Student: We have an antibody Fv and its target, the aldehyde-activating protein of Bdellovibrio bacteriovorus.

Target: MKILKGSCHCKNIEVEVGIETDPANLQPRSCDCDFCVKHHAAYVSDPRGFLKIQYKSESLLGLYKQGTGTADFIFCQNCGILVGVIYKTPATIYGAVHSHILEANFQEEVTVSPKKLDKQAKTQRWEEVWFPDVMLGP

Starting design: VH: EVKLVESGGGLGQPGGSLRLSCATSGFFFHWTAMNWARQPPGKALEWLGFINIDNGIPTTEYSASVKGRFTISRDNSQGILYLQMNTLRAEDSATYYCARIDTYRDDYWGQGTSVTVSS VL: DVLMTQTPLSLPVSLGDQASISCRFSQSLLHSSGNNHLEWYLQKSGQSPKLLIYKASNRNSGVPDRFSGSGSGTDFTLKISRVEAEDLGVYYCFQLLETPFTFGGGTKLEIK

Predicted starting complex, target first:
Amino acid sequence: MKILKGSCHCKNIEVEVGIETDPANLQPRSCDCDFCVKHHAAYVSDPRGFLKIQYKSESLLGLYKQGTGTADFIFCQNCGILVGVIYKTPATIYGAVHSHILEANFQEEVTVSPKKLDKQAKTQRWEEVWFPDVMLGP
Amino acid sequence: EVKLVESGGGLGQPGGSLRLSCATSGFFFHWTAMNWARQPPGKALEWLGFINIDNGIPTTEYSASVKGRFTISRDNSQGILYLQMNTLRAEDSATYYCARIDTYRDDYWGQGTSVTVSS
Amino acid sequence: DVLMTQTPLSLPVSLGDQASISCRFSQSLLHSSGNNHLEWYLQKSGQSPKLLIYKASNRNSGVPDRFSGSGSGTDFTLKISRVEAEDLGVYYCFQLLETPFTFGGGTKLEIK
């Protein structure tokens, strides 16, 4: 398992991910929805890995819902950097991290169109491809 | 350290009400899904329901045994989980637990609070 | 609802014996991620439940290696290779794939 680190610009939110796939072989997924296009956002995840999001205080962790309102986008409230996205179920938090905040070189991004999926298909895909071991804490 | 402490148990009457509290500390309660479970004396554990985190609208689910009679709520500013028990029945007599339950080893349980509903 | 059967309900042992506890479910607990959403708990007399095994086979921190979980899909087993006095109590399997989440009926591990 390889460990990658990253943060928002002001470092009030720091991330650590564990992935089984070599970053050089991993294609970040560039979402073509309006919100993600405005952010030039692309995401990485590994269903066999973990995502740790650590913040200095709860007030620095911003949330934004869009579309169906099913997932939460995570921002730093101080510097405004998009950190990632999470989807909460009763027993599991799934997540993906904004690839540009990670200290790693990835393959070329691939465009994906989650907006073409209904809610059930979208959440099923997240449960299959996102990090299923997500920890949020100070 | 993570702590979960239930309170509010005691004697109830059939048809009456009780409100249980679970004081929490040591974790990010605001975003954490929380559960209630119970155990009648000498019987198996029973999951009662959960309250999930959302952006201002709580999502709850209940077991069939308590649906419509019990309500789970939370106060995120104080870090307190609640169980409002209405229309009490003798079969509700049990030790009640609050719990943080996750598929990835993040499971914590309180010590429990006892509820006895007189017959 | 996910239905299940935990066996046996009572398991009398001598210290040092092997112990085996089984849970069977009406549907698969194998999530699309490749993980089974099945946990094992031990509840000692007068105490709250304590997590032993998560994802069917992963030992929780501090759990001795004499405990092992196995199985996938609908059939799961908890084994204790050599029972010690501290292992006595009631064991539960617990599914958390679909609501309502459900506990098994419990297995009381007790001295003969």
């Amino acid at each position: 398992m390889k460990i990658l680190k990253g943060s928002c610009h002001c470092k009030n939110i720091e991330v650590e991910v564990g992935i089984e796939t070599d970053p050089a072989n991993l294609q970040p997924r560039s979402c073509d929805c309006d919100f993600c296009v405005k952010h030039h956002a692309a995401y990485v995840s590994d269903p066999r890995g973990f995502l740790k999001i650590q913040y200095k205080s709860e007030s620095l962790l911003g949330l934004y819902k869009q579309g169906t309102g099913t997932a939460d986008f995570i921002f730093c409230q101080n510097c405004g950097i998009l950190v990632g996205v999470i989807y909460k179920t009763p027993a599991t938090i799934y997540g993906a991290v904004h690839s540009h905040i990670l200290e790693a070189n990835f393959q070329e991004e691939v465009t994906v169109s989650p907006k073409k999926l209904d809610k059930q298909a979208k959440t099923q895909r997240w449960e299959e491809v996102w990090f299923p071991d997500v920890m949020l804490g100070p | 350290e993570v702590k979960l402490v239930e309170s509010g148990g005691g004697l109830g009457q059939p048809g009456g009400s009780l409100r249980l509290s679970c004081a929490t500390s040591g974790f990010f309660f605001h975003w954490t899904a929380m559960n209630w479970a119970r155990q009648p004396p000498g019987k198996a554990l029973e999951w009662l329901g959960f309250i999930n985190i959302d952006n201002g609208i709580p999502t709850t689910e209940y077991s069939a045994s308590v649906k419509g009679r019990f309500t789970i709520s939370r106060d995120n500013s104080q870090g307190i989980l609640y169980l409002q028990m209405n229309t009490l029945r003798a079969e509700d007599s049990a030790t009640y637990y609050c719990a943080r339950i996750d598929t990835y080893r993040d499971d914590y349980w309180g010590q429990g609070t006892s509820v006895t509903v007189s017959s | 609802d996910v239905l299940m059967t935990q066996t046996p309900l009572s398991l009398p042992v001598s210290l040092g014996d092997q112990a085996s506890i089984s849970c069977r479910f009406s549907q698969s607990l194998l999530h699309s991620s490749g993980n089974n959403h099945l946990e094992w708990y031990l509840q000692k007399s007068g105490q709250s439940p304590k997590l032993l095994i998560y994802k069917a086979s992963n030992r929780n921190s501090g759990v001795p290696d004499r405990f092992s979980g196995s199985g996938s899909g609908t059939d799961f087993t908890l084994k204790i290779s050599r029972v010690e006095a501290e292992d006595l109590g009631v064991y539960y399997c617990f599914q958390l794939l679909e609501t309502p989440f459900t506990f098994g009926g419990g297995t009381k591990l007790e001295i003969k």

How does the antibody sit?

Tutor: It has no reliable placement on the target. All structures and binding effects here are computed predictions, with no experimental measurement behind them. H: and L: mark the antibody's heavy and light chains, and unprefixed residues belong to the target. Numbering runs sequentially along each chain.

Student: What happens with H:Phe50Tyr, H:Asp102Ala and L:Leu96Tyr?

Tutor: That design is predicted to bind worse, so the starting design stays. Neither has a dependable pose, so contacts cannot explain the difference.

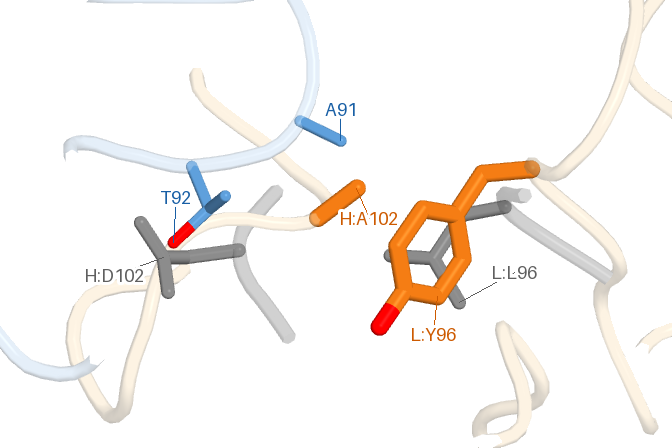
H:Asp102Ala and L:Leu96Tyr with Ala91 and Thr92, showing old side chains in gray, new ones in orange and target residues in blue. Only one of the repeated predictions is pictured each time, with dashes for its possible hydrogen bonds; a bond that most other predictions lack is treated as absent in the text.

Student: And H:Thr32Tyr, in CDR-H1?

Tutor: The modelled interaction gets much stronger, making this the best design so far. A defined pose appears, in which H:Tyr32 rests against Ile93 and hydrogen-bonds to the backbone of Leu136. Tyrosine probably helps by offering a broad nonpolar ring and a longer reach than threonine.

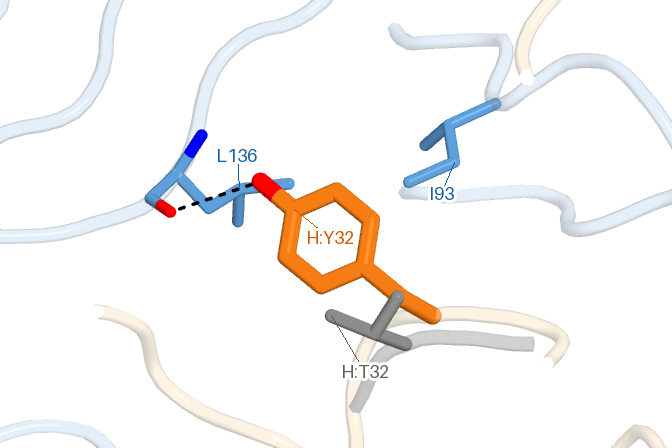
H:Thr32Tyr with the target's Ile93 and Leu136.

Student: Building on that, what does H:Asp102Ser do in CDR-H3?

Tutor: It is predicted to be strongly deleterious and is dropped. The aspartate only grazes Ala91, Thr92 and Ile93, and the serine only Ala91, which explains little. Contacts do disappear elsewhere: H:His30 with Glu58, H:Trp31 with Ile74, and H:Asn55 with Lys65.

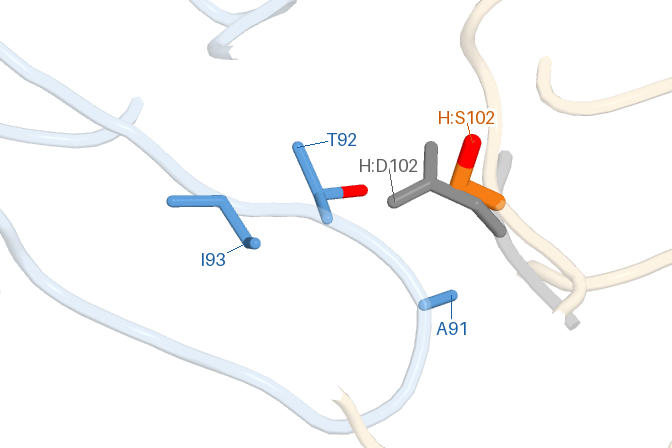
H:Asp102Ser with Ala91, Thr92 and Ile93.

Student: How about H:Ala33Val, in CDR-H1?

Tutor: The predicted effect is strongly negative, so alanine stays. It lies against Pro90, and with valine the pose becomes uncertain. The extra bulk may be hard to accommodate in this particular design.

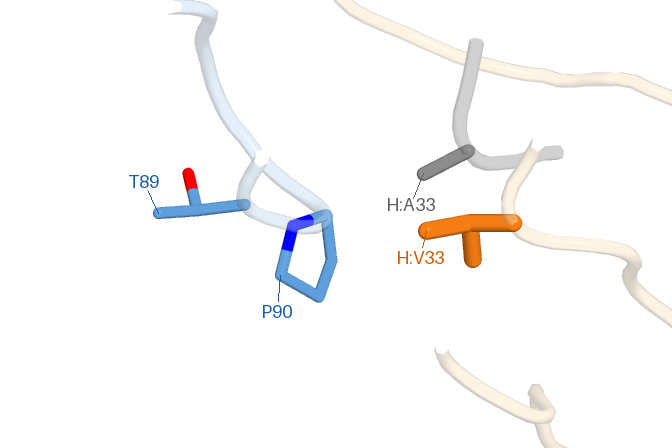
H:Ala33Val with Thr89 and Pro90.

Student: What if H:His30Ser, H:Asp102Ser and L:Ser33Asp come together?

Tutor: The design is predicted to bind better, and all three carry forward. In CDR-L1, L:Ser33 merely brushes Glu127, whereas L:Asp33 lies against Glu127 and Tyr94 and hydrogen-bonds to the latter. L:Ser32 gains a hydrogen bond to Glu127, and L:Lys55 a salt bridge to Asp133. H:Ser30 gives up histidine's bonds to Glu58 and Lys88, and H:Ser102 hardly meets the target. The light-chain gains may outweigh the losses, but no single change can be credited.

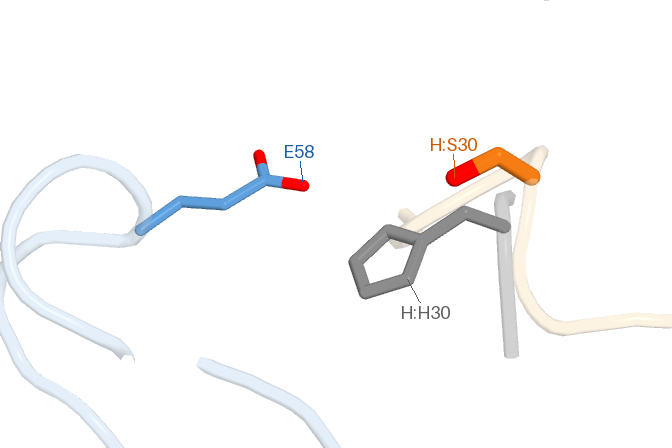
H:His30Ser with the target's Glu58.

Student: What comes of H:Trp31Tyr, in CDR-H1?

Tutor: It is predicted to be beneficial and is kept. Tyrosine retains tryptophan's contacts with Leu63, Ile86, Lys88 and Leu136, and trades Leu61 for Ile93. It also hydrogen-bonds to Asp72 and, through its backbone, to Lys88, which gains bonds from H:Asn52 and H:Ile53 too. The smaller ring plausibly fills this largely hydrophobic patch while letting polar partners meet.

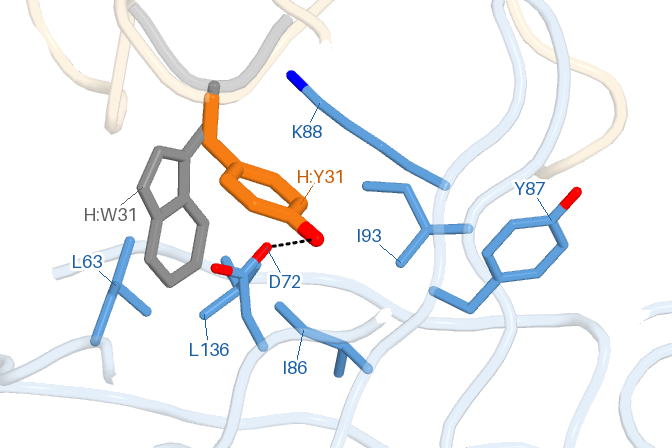
H:Trp31Tyr with Leu63, Asp72, Ile86, Lys88, Ile93 and Leu136.

Student: And H:Phe28Trp, H:Tyr31Asp and H:Thr103Asp?

Tutor: This design is predicted to bind far more weakly and is set aside. Its pose is unresolved. Beforehand, H:Phe28 covers Tyr55, Glu58, Leu61 and Leu63, while H:Thr103 in CDR-H3 bonds to Ala91 and Thr92. Putting a charge among H:Tyr31's hydrophobic neighbours is likely costly, though the changes are not separated.

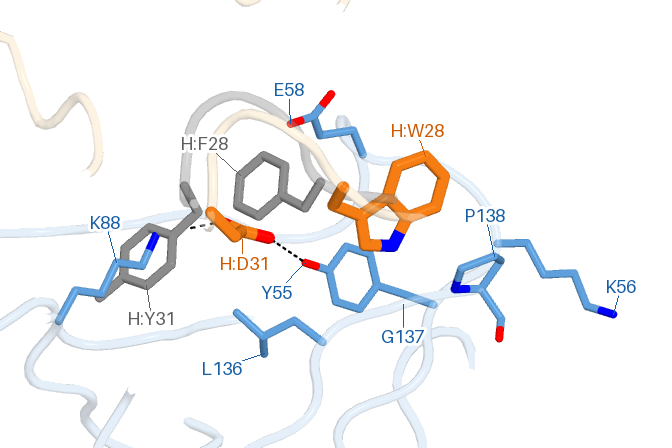
H:Tyr31Asp and H:Phe28Trp with Tyr55, Glu58, Lys88 and Leu136.

Student: What about H:Tyr31Trp with H:Ile53Val and L:Leu96Phe?

Tutor: The modelled interaction gets much weaker, and none is kept. H:Val53 in CDR-H2 preserves the backbone bond to Lys88, and L:Phe96 in CDR-L3 still meets Ala91. Tryptophan, however, lacks tyrosine's bonds to Asp72 and Lys88, and H:Asn52 also lets go of Lys88. That agrees with the earlier preference for tyrosine, although the other changes may contribute.

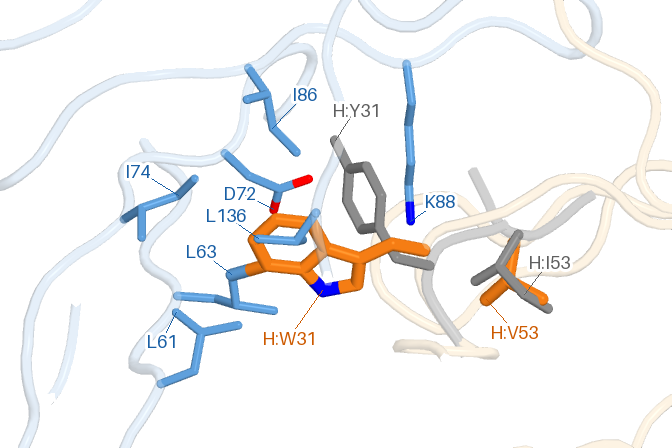
H:Tyr31Trp and H:Ile53Val with Leu63, Asp72, Ile86, Lys88 and Leu136.

Student: How does L:Ser32Glu fare in CDR-L1?

Tutor: It is predicted to bind worse, so serine remains. A hydrogen bond to Glu127 gives way to a negative charge beside that same helical glutamate, and repulsion is the likely cost.

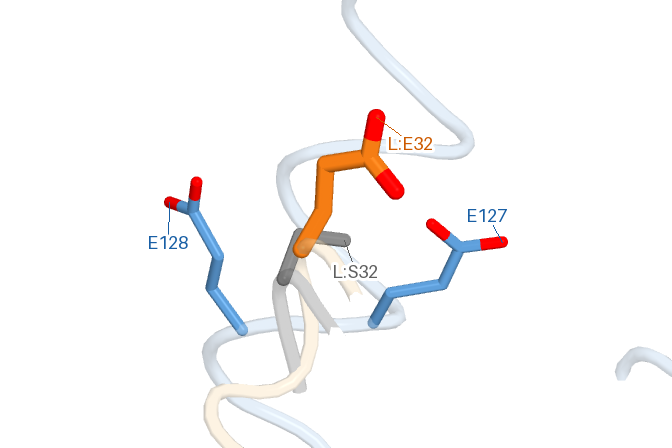
L:Ser32Glu with Glu127 and Glu128.

Student: And H:Ser102Arg?

Tutor: The change is predicted to be roughly neutral and is not adopted. Where serine skims Ala91, arginine reaches the backbone of Val134 and makes a hydrogen bond. Restraining and desolvating a long, charged side chain may cancel that gain.

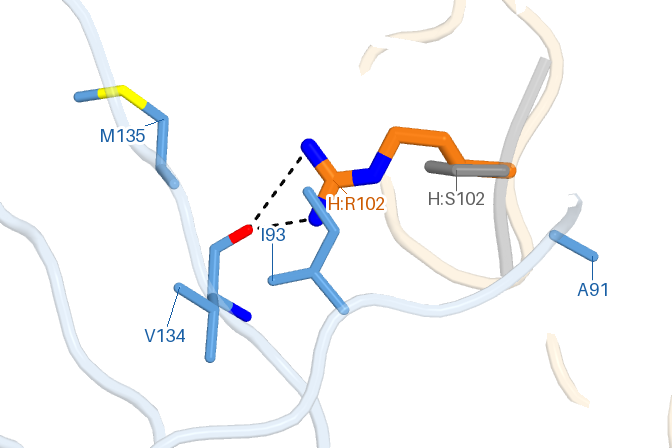
H:Ser102Arg with Ala91, Ile93, Val134 and Met135.

Student: What do H:Ser30Asn, H:Tyr31Phe and L:Ser32Glu do together?

Tutor: Their predicted effect is strongly negative, and the best design so far stands. No trustworthy pose remains. H:Ser30 has little contact to lose, but phenylalanine lacks the hydroxyl for bonding to Asp72, and L:Glu32 is already unfavorable alone. Either could contribute.

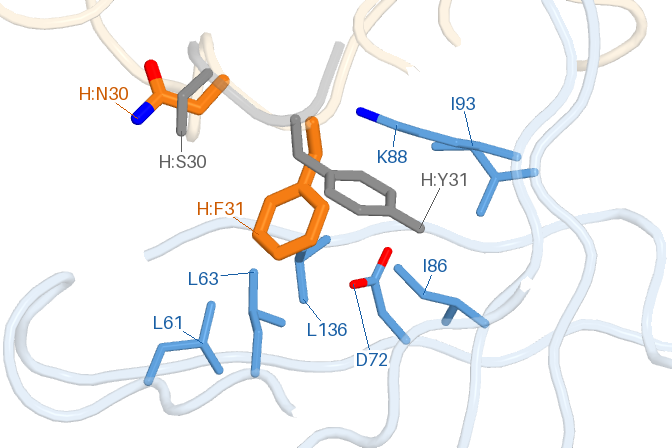
H:Tyr31Phe and H:Ser30Asn with Leu63, Asp72, Ile86 and Lys88.

Student: How about H:Phe28Thr, H:Ile53Tyr and L:Tyr54His?

Tutor: The combination is predicted to bind far worse and is discarded. H:Thr28 still reaches Tyr55 and Glu58 but leaves Leu61 and Leu63. Lys88 loses its hydrogen bonds from H:Tyr31, H:Asn52 and position H:53. Framework position L:54 makes no lasting contact either way. CDR-H3 gains contacts, including a salt bridge from H:Arg105 to Asp133, which apparently cannot compensate.

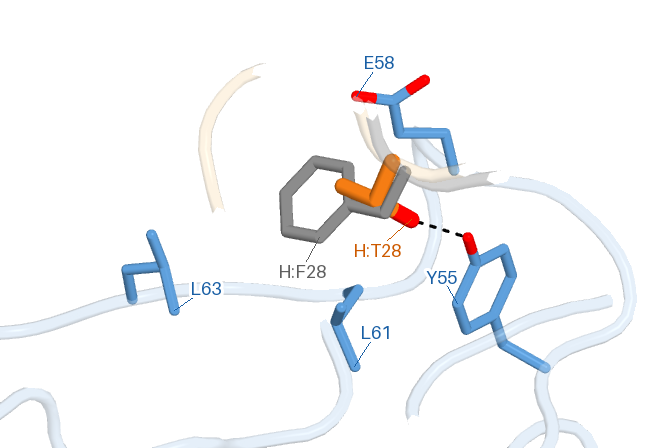
H:Phe28Thr with Tyr55, Glu58, Leu61 and Leu63.

Student: What follows from H:Tyr32Met, L:His31Lys and L:Lys55Ser?

Tutor: The modelled interaction stays about the same, and they are not carried forward. H:Met32 keeps the contact with Ile93 but loses the bond to Leu136. L:Lys31 turns histidine's contact with Glu127 into a salt bridge, while L:Ser55 in CDR-L2 gives up the one to Asp133. Gains and losses may balance.

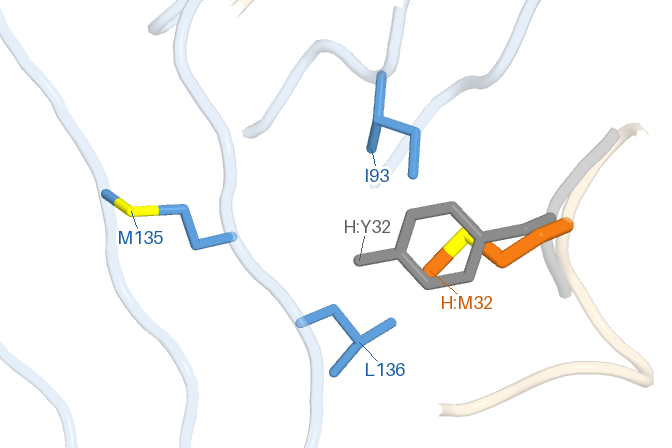
H:Tyr32Met with Ile93, Met135 and Leu136.

Student: And L:Asp33Lys on its own?

Tutor: It is predicted to be strongly deleterious, so aspartate stays. Lysine loses the hold on Tyr94 and Glu127 and only grazes Glu128. The links from L:Ser32 to Glu127, L:Lys55 to Asp133 and H:Asn52 to Lys88 go too, though some heavy-chain contacts form. A positive charge might seem suited to nearby glutamates, but a short hydrogen-bond acceptor for Tyr94 appears to matter more.

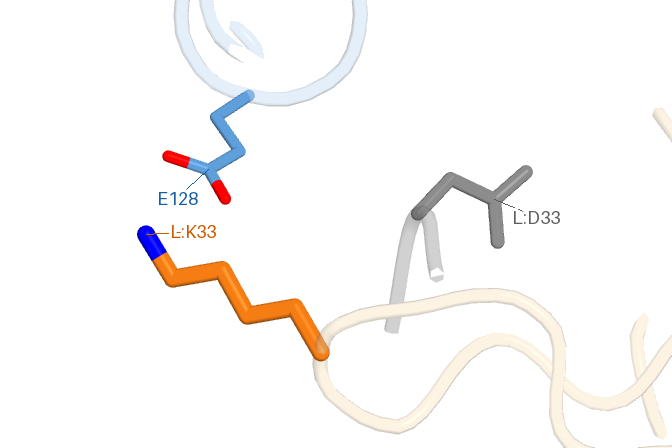
L:Asp33Lys with Glu128, the old binder overlaid on the new pose.

Student: What happens with H:Phe28Asn, H:Phe50Thr and H:Asn55Trp?

Tutor: That design is predicted to bind much more weakly and is dropped. H:Asn28 misses Leu61 and Leu63, as threonine does. In CDR-H2, H:Thr50 scarcely reaches Pro90, which phenylalanine rests against, and H:Trp55 loosens asparagine's contact with Lys65. Lost hydrophobic packing is a plausible cause, along with lost hydrogen bonds to Lys88.

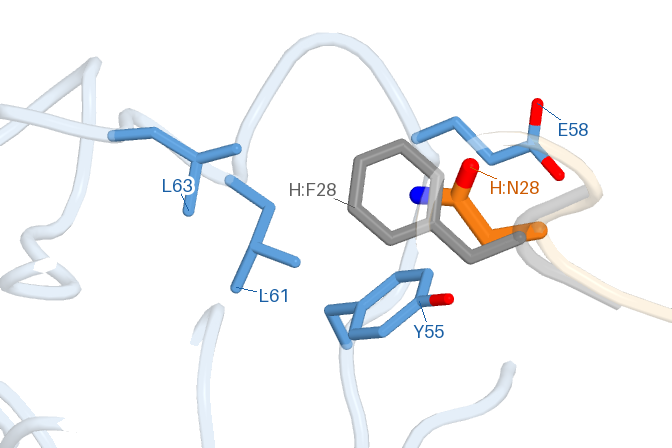
H:Phe28Asn with Tyr55, Glu58, Leu61 and Leu63.

Student: What about H:Phe27Met, H:Ala33Val and H:Tyr104Ser?

Tutor: This is predicted to bind more tightly and becomes the best design so far. H:Val33 adds Lys88 to alanine's contact with Pro90, while H:27 in CDR-H1 stays peripheral. In CDR-H3, H:Ser104 keeps Asp133 but releases Val134 and Met135, and H:Arg105 settles against Met135. H:Tyr31 leaves Leu63, and the H:Asn52 bond and L:Lys55 salt bridge are lost, so contacts do not fully explain the gain. Since valine alone is unfavorable in an earlier design, its effect seems to depend on its surroundings.

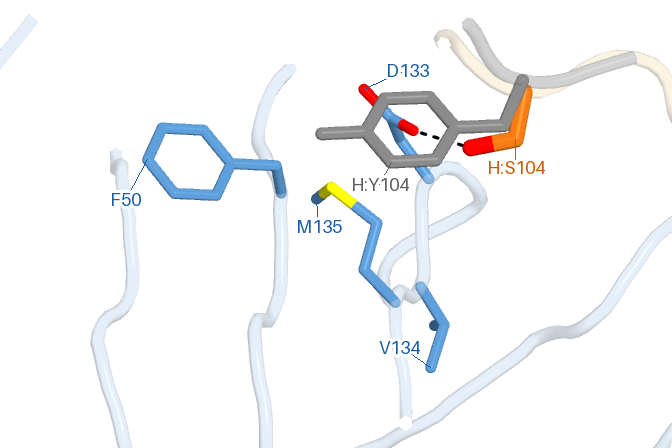
H:Tyr104Ser with the target's Phe50, Asp133, Val134 and Met135.

Student: And H:Tyr31Ala, H:Arg105Gln and L:Asn35Glu?

Tutor: The modelled interaction gets far weaker, and none is retained. H:Ala31 keeps the backbone bond to Lys88 but loses the ring's packing against Ile86, Lys88 and Ile93. H:Gln105 still meets Met135 but cannot form arginine's salt bridge to Asp133. L:35 in CDR-L1 loses only a glancing contact with Pro132, so the heavy-chain changes are the likelier causes.

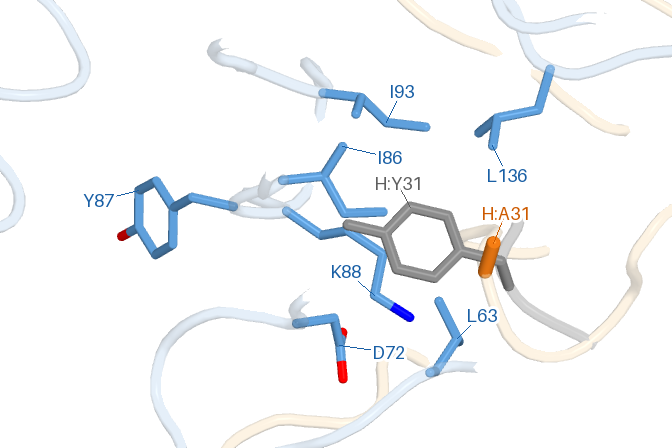
H:Tyr31Ala with Asp72, Ile86, Lys88 and Ile93.

Student: Which design comes out best overall?

Tutor: The one carrying H:Phe27Met, H:His30Ser, H:Trp31Tyr, H:Thr32Tyr, H:Ala33Val, H:Asp102Ser, H:Tyr104Ser and L:Ser33Asp. It is predicted to bind far better than the start, with a confidently modelled interface.

Final design: VH: EVKLVESGGGLGQPGGSLRLSCATSGMFFSYYVMNWARQPPGKALEWLGFINIDNGIPTTEYSASVKGRFTISRDNSQGILYLQMNTLRAEDSATYYCARISTSRDDYWGQGTSVTVSS VL: DVLMTQTPLSLPVSLGDQASISCRFSQSLLHSDGNNHLEWYLQKSGQSPKLLIYKASNRNSGVPDRFSGSGSGTDFTLKISRVEAEDLGVYYCFQLLETPFTFGGGTKLEIK

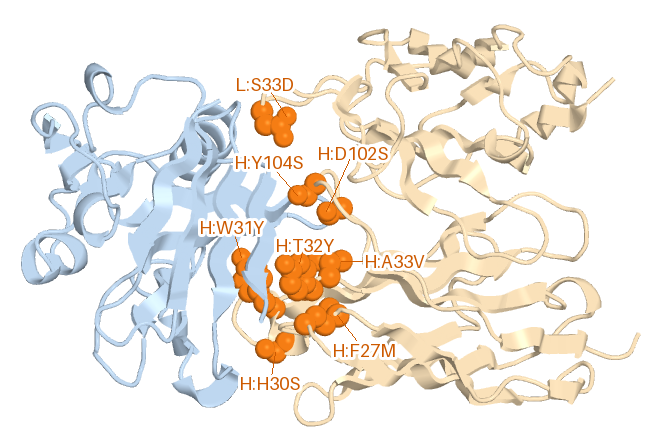
The whole final complex, with the target pale blue, the binder pale orange and side chains that differ from the start as orange spheres.

Student: So what does this target want from a binder?

Tutor: The predictions favor large nonpolar surfaces in CDR-H1 against the target's strands: H:Phe28 over Tyr55, Leu61 and Leu63, H:Tyr31 against Ile86, Lys88 and Ile93, and H:Tyr32 on Ile93, where methionine is tolerated alongside other changes. H:Val33 and H:Phe50 meet Pro90, the backbones of H:Tyr31 and H:Ile53 hold Lys88, and H:Thr103 bonds to Ala91 and Thr92.

Elsewhere they favor well-matched polar groups: a small hydroxyl at L:32 for Glu127, aspartate at L:33 for Tyr94, and arginine at H:105 for Asp133. They argue against glutamate at L:32 and lysine at L:33, and every combination that puts a small side chain at H:28 or H:31 is predicted to bind far worse. Changes at H:33 and H:102 need judging within the design that carries them.